# Designing a minibinder for CheD

The target is the chemoreceptor glutamine deamidase CheD from Pararobbsia.

Target sequence: MRMSEQARRFRLTRGAPQPEPRPEPEPEAIVRIGEAKRASNGVLKATLGSCVGIGLLWRSRGRCALAHCLLPDAPPSGGPLSAFGARYVEHALPVLFRLLEIERGAHGELEAVLVGGASLAKLGRGAAGQIGQHNVEAARARLAEAGIRIVLEQTGGVRGWQIMLDAAQMLYSAREIAVPHDRMTSPDEASYGHGRTR

Starting binder: MKDKEKYKKKMEKLIKKFFPDFNIEDYNVSLWKKKGSIYALLEQRRKNDDGDYEYVFFVLRMNENGDVLDLVYYVERD

Backbone model:
């Protein structure tokens, strides 16, 4: 028996989700800033600037969840938690675990996908740290603290990112994208909130 | 935070350089200190030209003097 044939057979079963037909596909869901969503038979996406996307895959149960976090830590007053649940990296994992309905003993089964944390607005000041980098650092620390391995990390840069989780196939991806507010220009050229969002 | 009005004035002055019609009173403003930085989140929900609601966020990081070190904004459809 050749080792290459066993390795190929193993990779093929790992590379493809369980081919169970789902009775009805879930719609594709966009995870907006501060939201967290779960999918069992559908796709989750988020477009990320300085925010981070924290995706969790639970292969043994065919579930994914994705959080779209704006800032590393909540204000001391707690901030507006109940409306969105995942605005802050500090709160992301507890929210994601609840959405996945996963017990603490199973957290080590999870795979994490970490995307985002771009440096979209540069003021040319050279100061220590950036909001995007701080989000990434916070997310890495929380995932490590929870004992969850990161299977894909695409963070930083000066453009935006898109994260995708496909719970039906247990696949994930990240790609760099252009974000309209990724440049600082003179006040006469600055633009936000207008244009081609249709 | 006891210096909130000072920081709001400094933030508004900087933001207006890029957004001349910016008015900080249109935003919900949260300020807090973490790890030697002051963070600000400015948020409003407004209608766009198509009549759809959108969220506008400004996220800032400042030093203790209120000098802005990072400024990022987002517009996200509701």
């Amino acid at each position: 028996m050749r080792m290459s044939e066993q390795a190929r057979r193993f990779r093929l079963t790992r590379g493809a989700p369980q081919p169970e037909p789902r009775p009805e596909p879930e719609p594709e869901a966009i995870v907006r800033i501060g939201e967290a969503k779960r999918a069992s038979n559908g796709v989750l996406k988020a477009t990320l600037g300085s925010c981070v996307g924290i995706g969790l895959l639970w292969r043994s149960r065919g579930r994914c969840a994705l959080a779209h976090c704006l800032l590393p830590d909540a204000p001391p007053s707690g901030g507006p938690l109940s409306a969105f649940g995942a605005r802050y990296v500090e709160h992301a994992l507890p929210v994601l675990f609840r959405l996945l309905e996963i017990e603490r003993g199973a957290h080590g089964e999870l795979e994490a996908v970490l995307v985002g944390g771009a440096s979209l607005a540069k003021l040319g000041r050279g100061a220590a740290g950036q909001i995007g980098q701080h989000n990434v650092e916070a997310a890495r620390a929380r995932l490590a603290e929870a004992g969850i391995r990161i299977v894909l990390e695409q963070t930083g840069g000066v453009r935006g990112w898109q994260i995708m989780l496909d719970a039906a196939q247990m696949l994930y991806s990240a790609r760099e994208i252009a974000v309209p507010h990724d440049r600082m220009t003179s006040p006469d050229e600055a633009s936000y909130g207008h244009g081609r969002t249709r | 935070m006891k210096d909130k009005e000072k920081y709001k004035k400094k933030m508004e002055k900087l933001i207006k350089k890029f957004f001349p019609d910016f008015n900080i009173e249109d935003y919900n403003v949260s300020l807090w200190k973490k790890k030697g930085s002051i963070y600000a989140l400015l948020e409003q929900r407004r209608k766009n030209d198509d009549g759809d609601y959108e969220y506008v966020f400004f996220v800032l990081r400042m030093n203790e003097n209120g000098d802005v070190l990072d400024l990022v904004y987002y517009v996200e459809r509701d």

Every structure here, and the effect of every mutation, is predicted by a model rather than measured.

## 1. F18Y and Y39W

Binder F18, in the first helix, rests on target M184, while Y39, in the second strand, hydrogen-bonds to target H134. What happens when they become tyrosine and tryptophan?

Prediction: The variant is more likely to bind, by the model, and becomes the running best. Y18 lies against target P187, and W39 trades the hydrogen bond for packing on target L71, P72, I131 and H134. The larger ring plausibly suits this mostly nonpolar patch, but neither mutation can be credited alone.

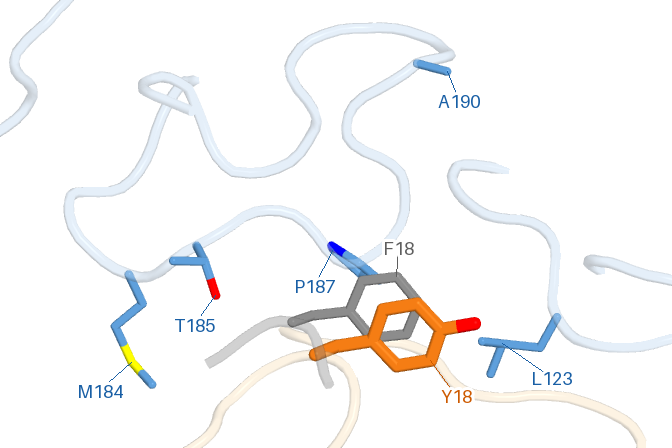
F18Y near target M184 and P187, with the old side chain gray, the new one orange and target residues blue. The close-ups each come from a single predicted structure, whose polar contacts are dashed; a bond that most other predictions lack is treated as absent in the text.

## 2. D50V and D70T

Binder D50 sits in a loop with no lasting target contact. D70, in the fourth strand, lies against target G129, Q130 and I131 and hydrogen-bonds to the Q130 backbone. How does the design fare with valine and threonine in their places?

Prediction: Binding is far less likely, and the model cannot place the binder with confidence. Both mutations are dropped. The interface position, 70, is the more obvious suspect, though the loop change could also matter.

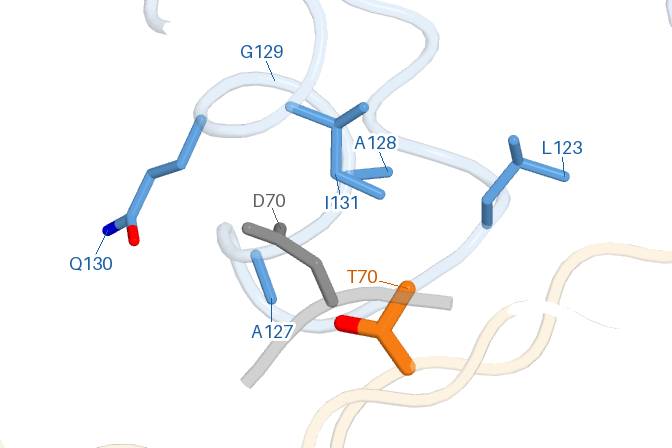
D70T beside target G129, Q130 and I131.

## 3. Y73K

Binder Y73, in the fourth strand, only brushes target D182, M184 and H194. What does lysine do here?

Prediction: The model rates this variant more likely to bind, so K73 stays. It only grazes target H181, D182 and M184, but the pose shifts: binder R61 gains packing and a backbone hydrogen bond at target G129, while binder D70 loses its bond to Q130. A positive charge near D182 may help, though no salt bridge appears.

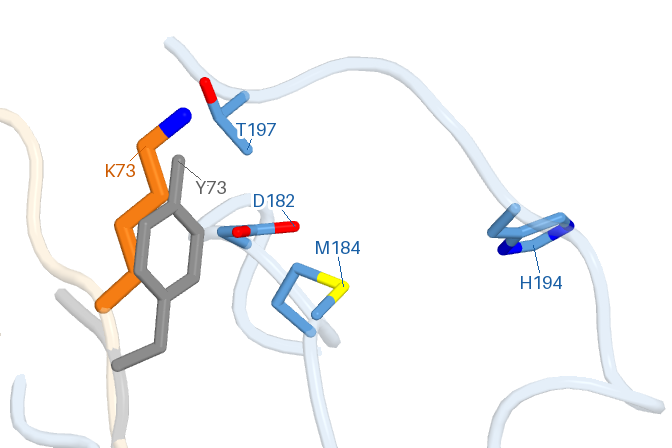
Y73K near target D182, M184 and H194.

## 4. W32Y

Binder W32, in the first strand, packs against target L71, P75 and P76. How does tyrosine compare?

Prediction: Y32 makes modelled binding more likely and joins the running best. In a shifted pose, it lies along target D73, A74, P75 and P76 and hydrogen-bonds to the D73 backbone. Tyrosine seems to suit this loop by offering both a flat ring for the prolines and a hydroxyl for the exposed backbone.

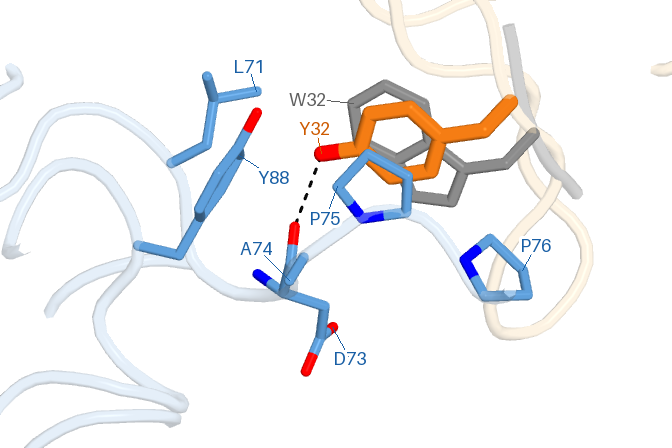
W32Y beside target L71 and the loop from D73 to P76.

## 5. E43S

Binder E43, in the second strand, forms a salt bridge with target R87. What follows from a change to serine?

Prediction: The model finds binding far less likely and offers no reliable pose. Serine is short and uncharged, so the loss of the salt bridge is the probable cause. E43 is kept.

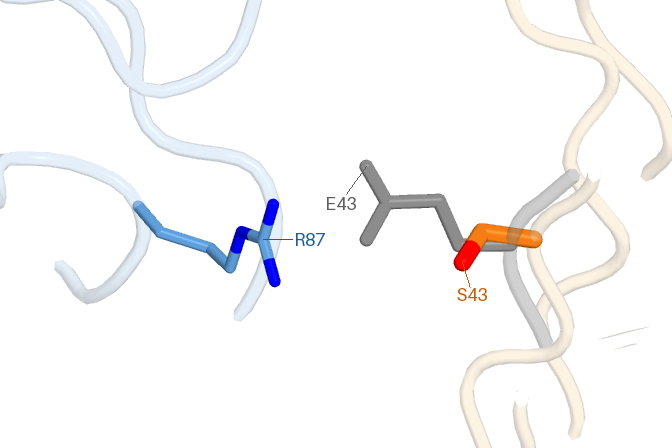
E43S and target R87, with the variant laid onto the earlier design's pose.

## 6. L41Q

On the same strand, binder L41 nestles against target L70, L71 and R87. How does glutamine fare there?

Prediction: This variant is far less likely to bind, by the model, and its placement is uncertain. A polar amide beside two target leucines would probably shed water without finding good hydrogen-bond partners. L41 remains.

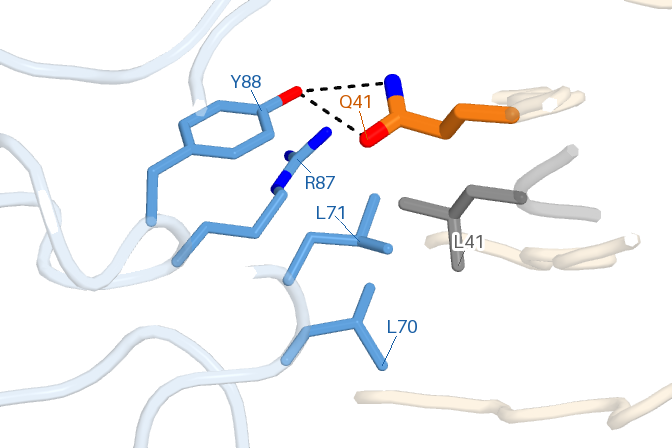
L41Q among target L70, L71, R87 and Y88.

## 7. L69I

Binder L69, in the fourth strand, makes only glancing contact with target L123, G124 and R125. What is the effect of its isomer, isoleucine?

Prediction: Binding becomes less likely in the model, so leucine stays. The pose shifts, and I69 still only skims target L123 and G124. Branching closer to the backbone may alter how the strand sits, but the contacts do not explain the result.

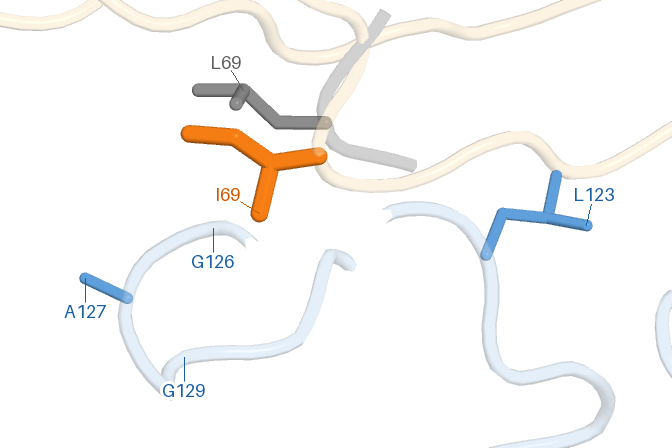
L69I near target L123 and G129.

## 8. V59Y

Binder V59, in the third strand, packs against target L70, L71 and I131. What happens with tyrosine in this nonpolar cluster?

Prediction: The model judges the variant far less likely to bind and settles on no convincing pose. A space that fits valine probably cannot hold a large ring with a polar tip. V59 is retained.

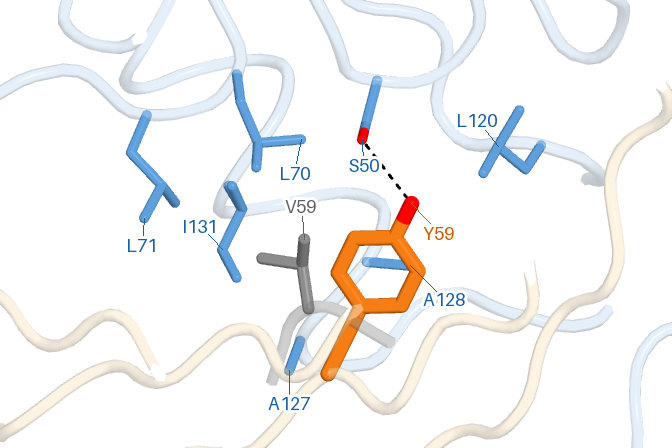
V59Y facing target L70, L71 and I131.

## 9. D70A

In the running best, binder D70 touches target Q130 and I131 and hydrogen-bonds to the I131 backbone. What does alanine do to this contact?

Prediction: By the model, the variant is less likely to bind, and D70 stays. A70 touches only I131, and the hydrogen bond is gone. As the pose shifts, binder L71 leaves target L123, while binder E76 gains a bond to the target I33 backbone. Aspartate probably helps hold the target's backbone in place, which would also fit the earlier variant containing D70T.

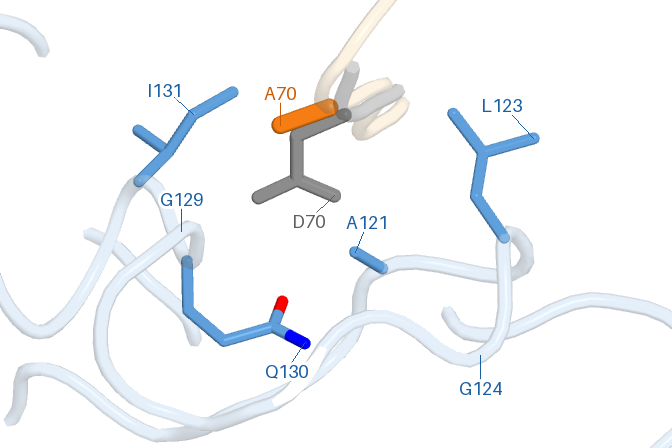
D70A beside target Q130 and I131.

## 10. R61L

Binder R61, in the third strand, lies against target G129 and H134 and hydrogen-bonds to the G129 backbone. How does leucine compare?

Prediction: The variant is more likely to bind, by the model, and takes over as the running best. L61 keeps only the packing on G129. Binder L69 now meets G129 too and binder E76 bonds to the target I33 backbone, while binder Y18 and L71 lose touch with target L123. A compact nonpolar side chain may let the target's glycine loop settle more closely than a long charged one does.

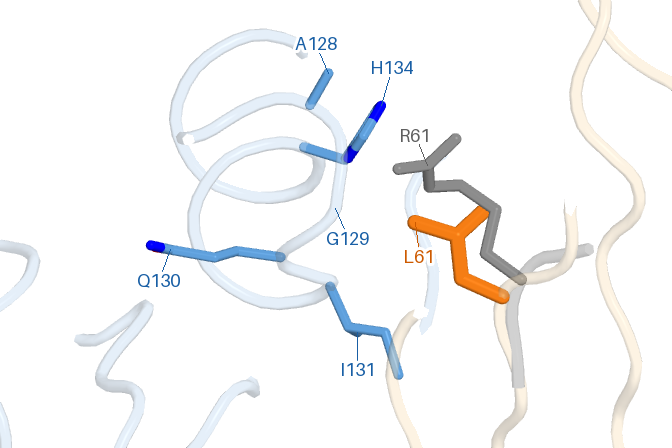
R61L near target G129, Q130 and H134.

## 11. L71I

Binder L71, in the fourth strand, is only loosely in touch with target I131 and M184. What does isoleucine bring?

Prediction: The modelled chance of binding is about the same, and L71 is kept. Binder I71 and F58 both pack on target M184, but the extra contact apparently adds little.

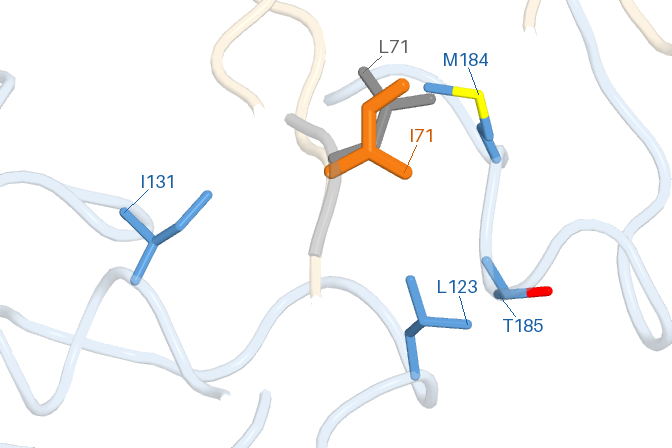
L71I near target I131 and M184.

## 12. K34R and D78V

Binder K34, in the first strand, packs on target D73 and forms a salt bridge with it. The binder's terminal D78 just grazes target R32. What comes of arginine and valine at these positions?

Prediction: The model sees binding as about equally likely, so neither mutation is carried forward. R34 preserves the salt bridge, adds packing on target P72 and hydrogen-bonds to target H134, while V78 has no lasting contact. Binder L61 gains target I131, and binder Y32 loses target A74. Either positive residue may serve at 34, though the two mutations could be offsetting each other.

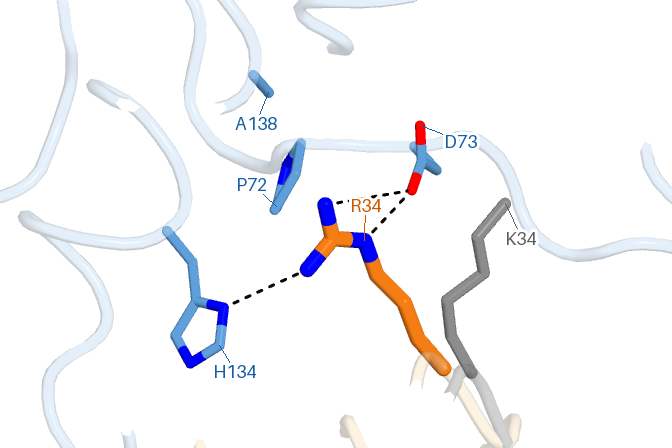
K34R near target P72, D73 and H134.

## 13. L61K

Binder L61 rests on target G129. What happens when lysine takes its place?

Prediction: The variant is far less likely to bind, by the model, and L61 stays. K61 packs on and hydrogen-bonds to target Q130 and H134, but the pose shifts. Binder L69 loses target G129, and binder E76 loses its bond to target I33. As with arginine, a long charged side chain seems to suit this site less well than leucine, despite its hydrogen bonds.

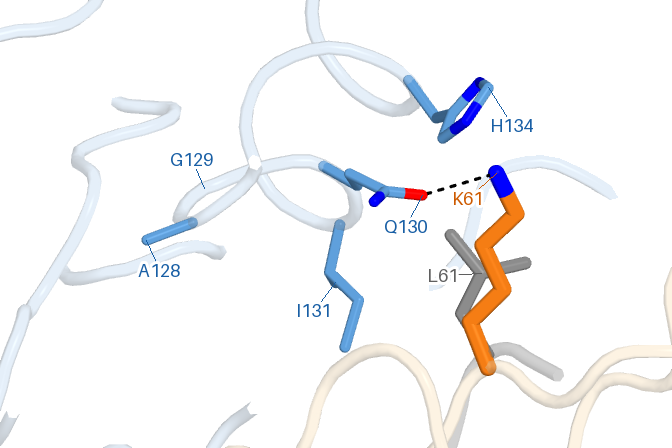
L61K near target G129, Q130 and H134.

## 14. R77L

Binder R77, in the fourth strand, hydrogen-bonds through its backbone to target R32, which puts two positive charges close together. What difference does leucine make?

Prediction: The likelihood of binding is essentially unchanged in the model, and R77 remains. L77 keeps the backbone bond, which needs no particular side chain. The like charges probably cost little, perhaps because water screens them.

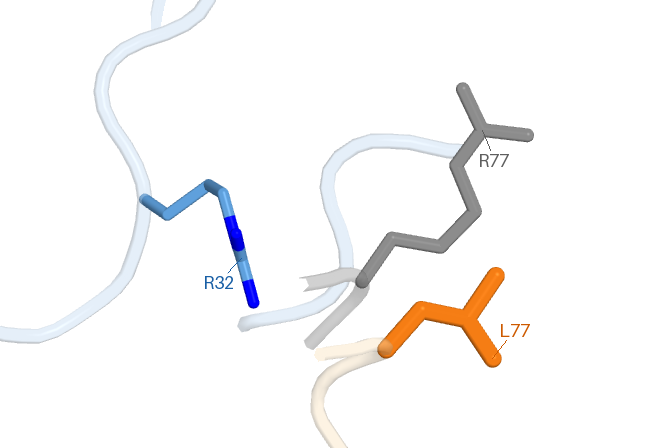
R77L beside target R32.

## 15. L41H

Binder L41 still sits against target L70, L71 and R87. How does histidine do in its place?

Prediction: Modelled binding is far less likely, so leucine is kept. H41 touches the same target residues, but the pose shifts and binder L61 and L69 lose target G129. Together with L41Q, this suggests that the site needs nonpolar character, and that merely reaching the same neighbours is not enough.

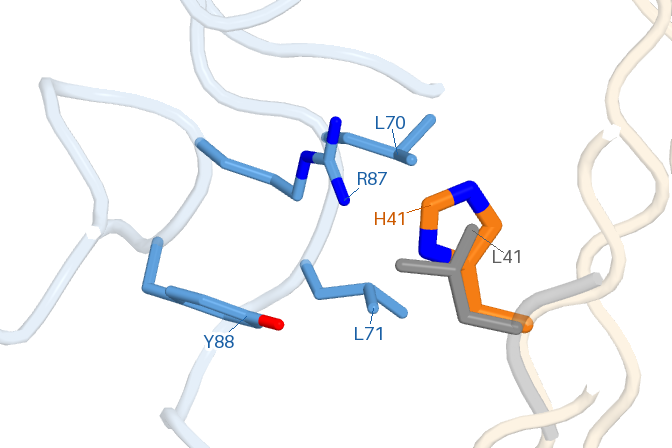
L41H among target L70, L71, R87 and Y88.

## 16. V68E

Binder V68, in a loop, lightly brushes target L123. What does glutamate do at this edge?

Prediction: The model rates the variant less likely to bind, and V68 stays. E68 makes no lasting target contact. In the shifted pose, binder L61 and L69 lose target G129 and binder Y32 loses target A74. The effect may be indirect, through the seating of the neighbouring strands.

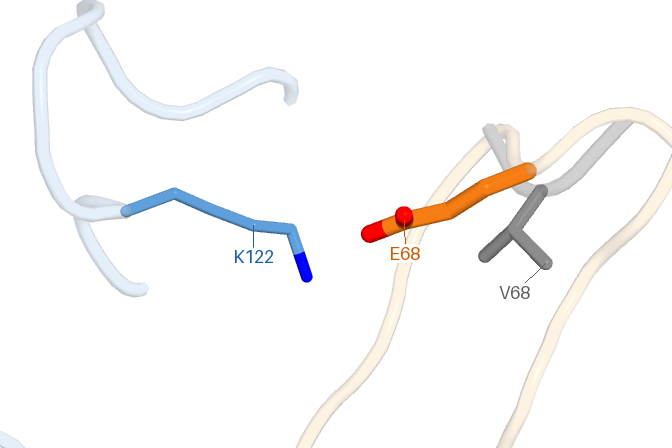
V68E near target K122, with the old binder laid onto the new pose.

## What CheD wants from a binder

The best design overall is the variant from step 10, carrying F18Y, W32Y, Y39W, R61L and Y73K. By the model, it is far more likely to bind than the starting design, and its interface is predicted with confidence.

Final binder: MKDKEKYKKKMEKLIKKYFPDFNIEDYNVSLYKKKGSIWALLEQRRKNDDGDYEYVFFVLLMNENGDVLDLVKYVERD

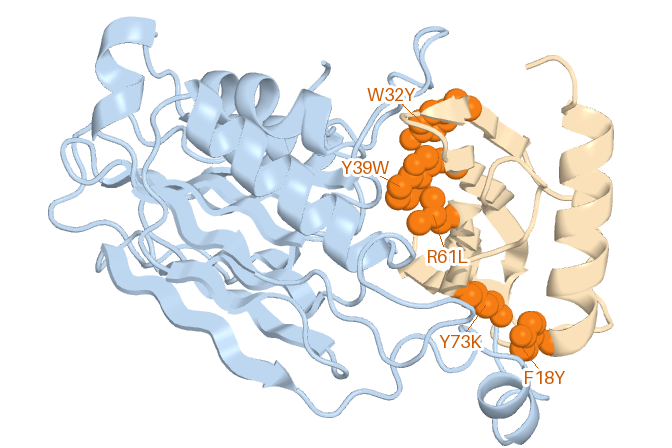
The whole final complex, with the target pale blue, the binder pale orange and side chains that differ from the start as orange spheres.

The predictions favor a nonpolar centre over target L70, L71 and I131, with leucine at binder position 41 and a small side chain such as valine at 59. Binder W39 covers the adjoining patch, though it was introduced only together with Y18. Around this centre, they favor tyrosine at 32 against the target's proline-rich loop, and leucines at 61 and 69 beside target G129.

The favored polar contacts are binder E43 with target R87, binder D70 with the target backbone near I131, and a positive residue at binder 34 facing target D73. Lysine is preferred to tyrosine at binder 73, for unclear reasons. Binder Y74 and E76 also pack and hydrogen-bond around target I33, but neither was varied.

The predictions argue against polar residues at binder 41, a bulky ring at 59, long positive side chains at 61, glutamate at 68, and removing the acids at 43 or 70. Binder positions 71 and 77 tolerate the substitutions tried. Extra contacts alone do not reliably make predicted binding more likely, so judge each side chain by its chemistry and by how the whole binder sits.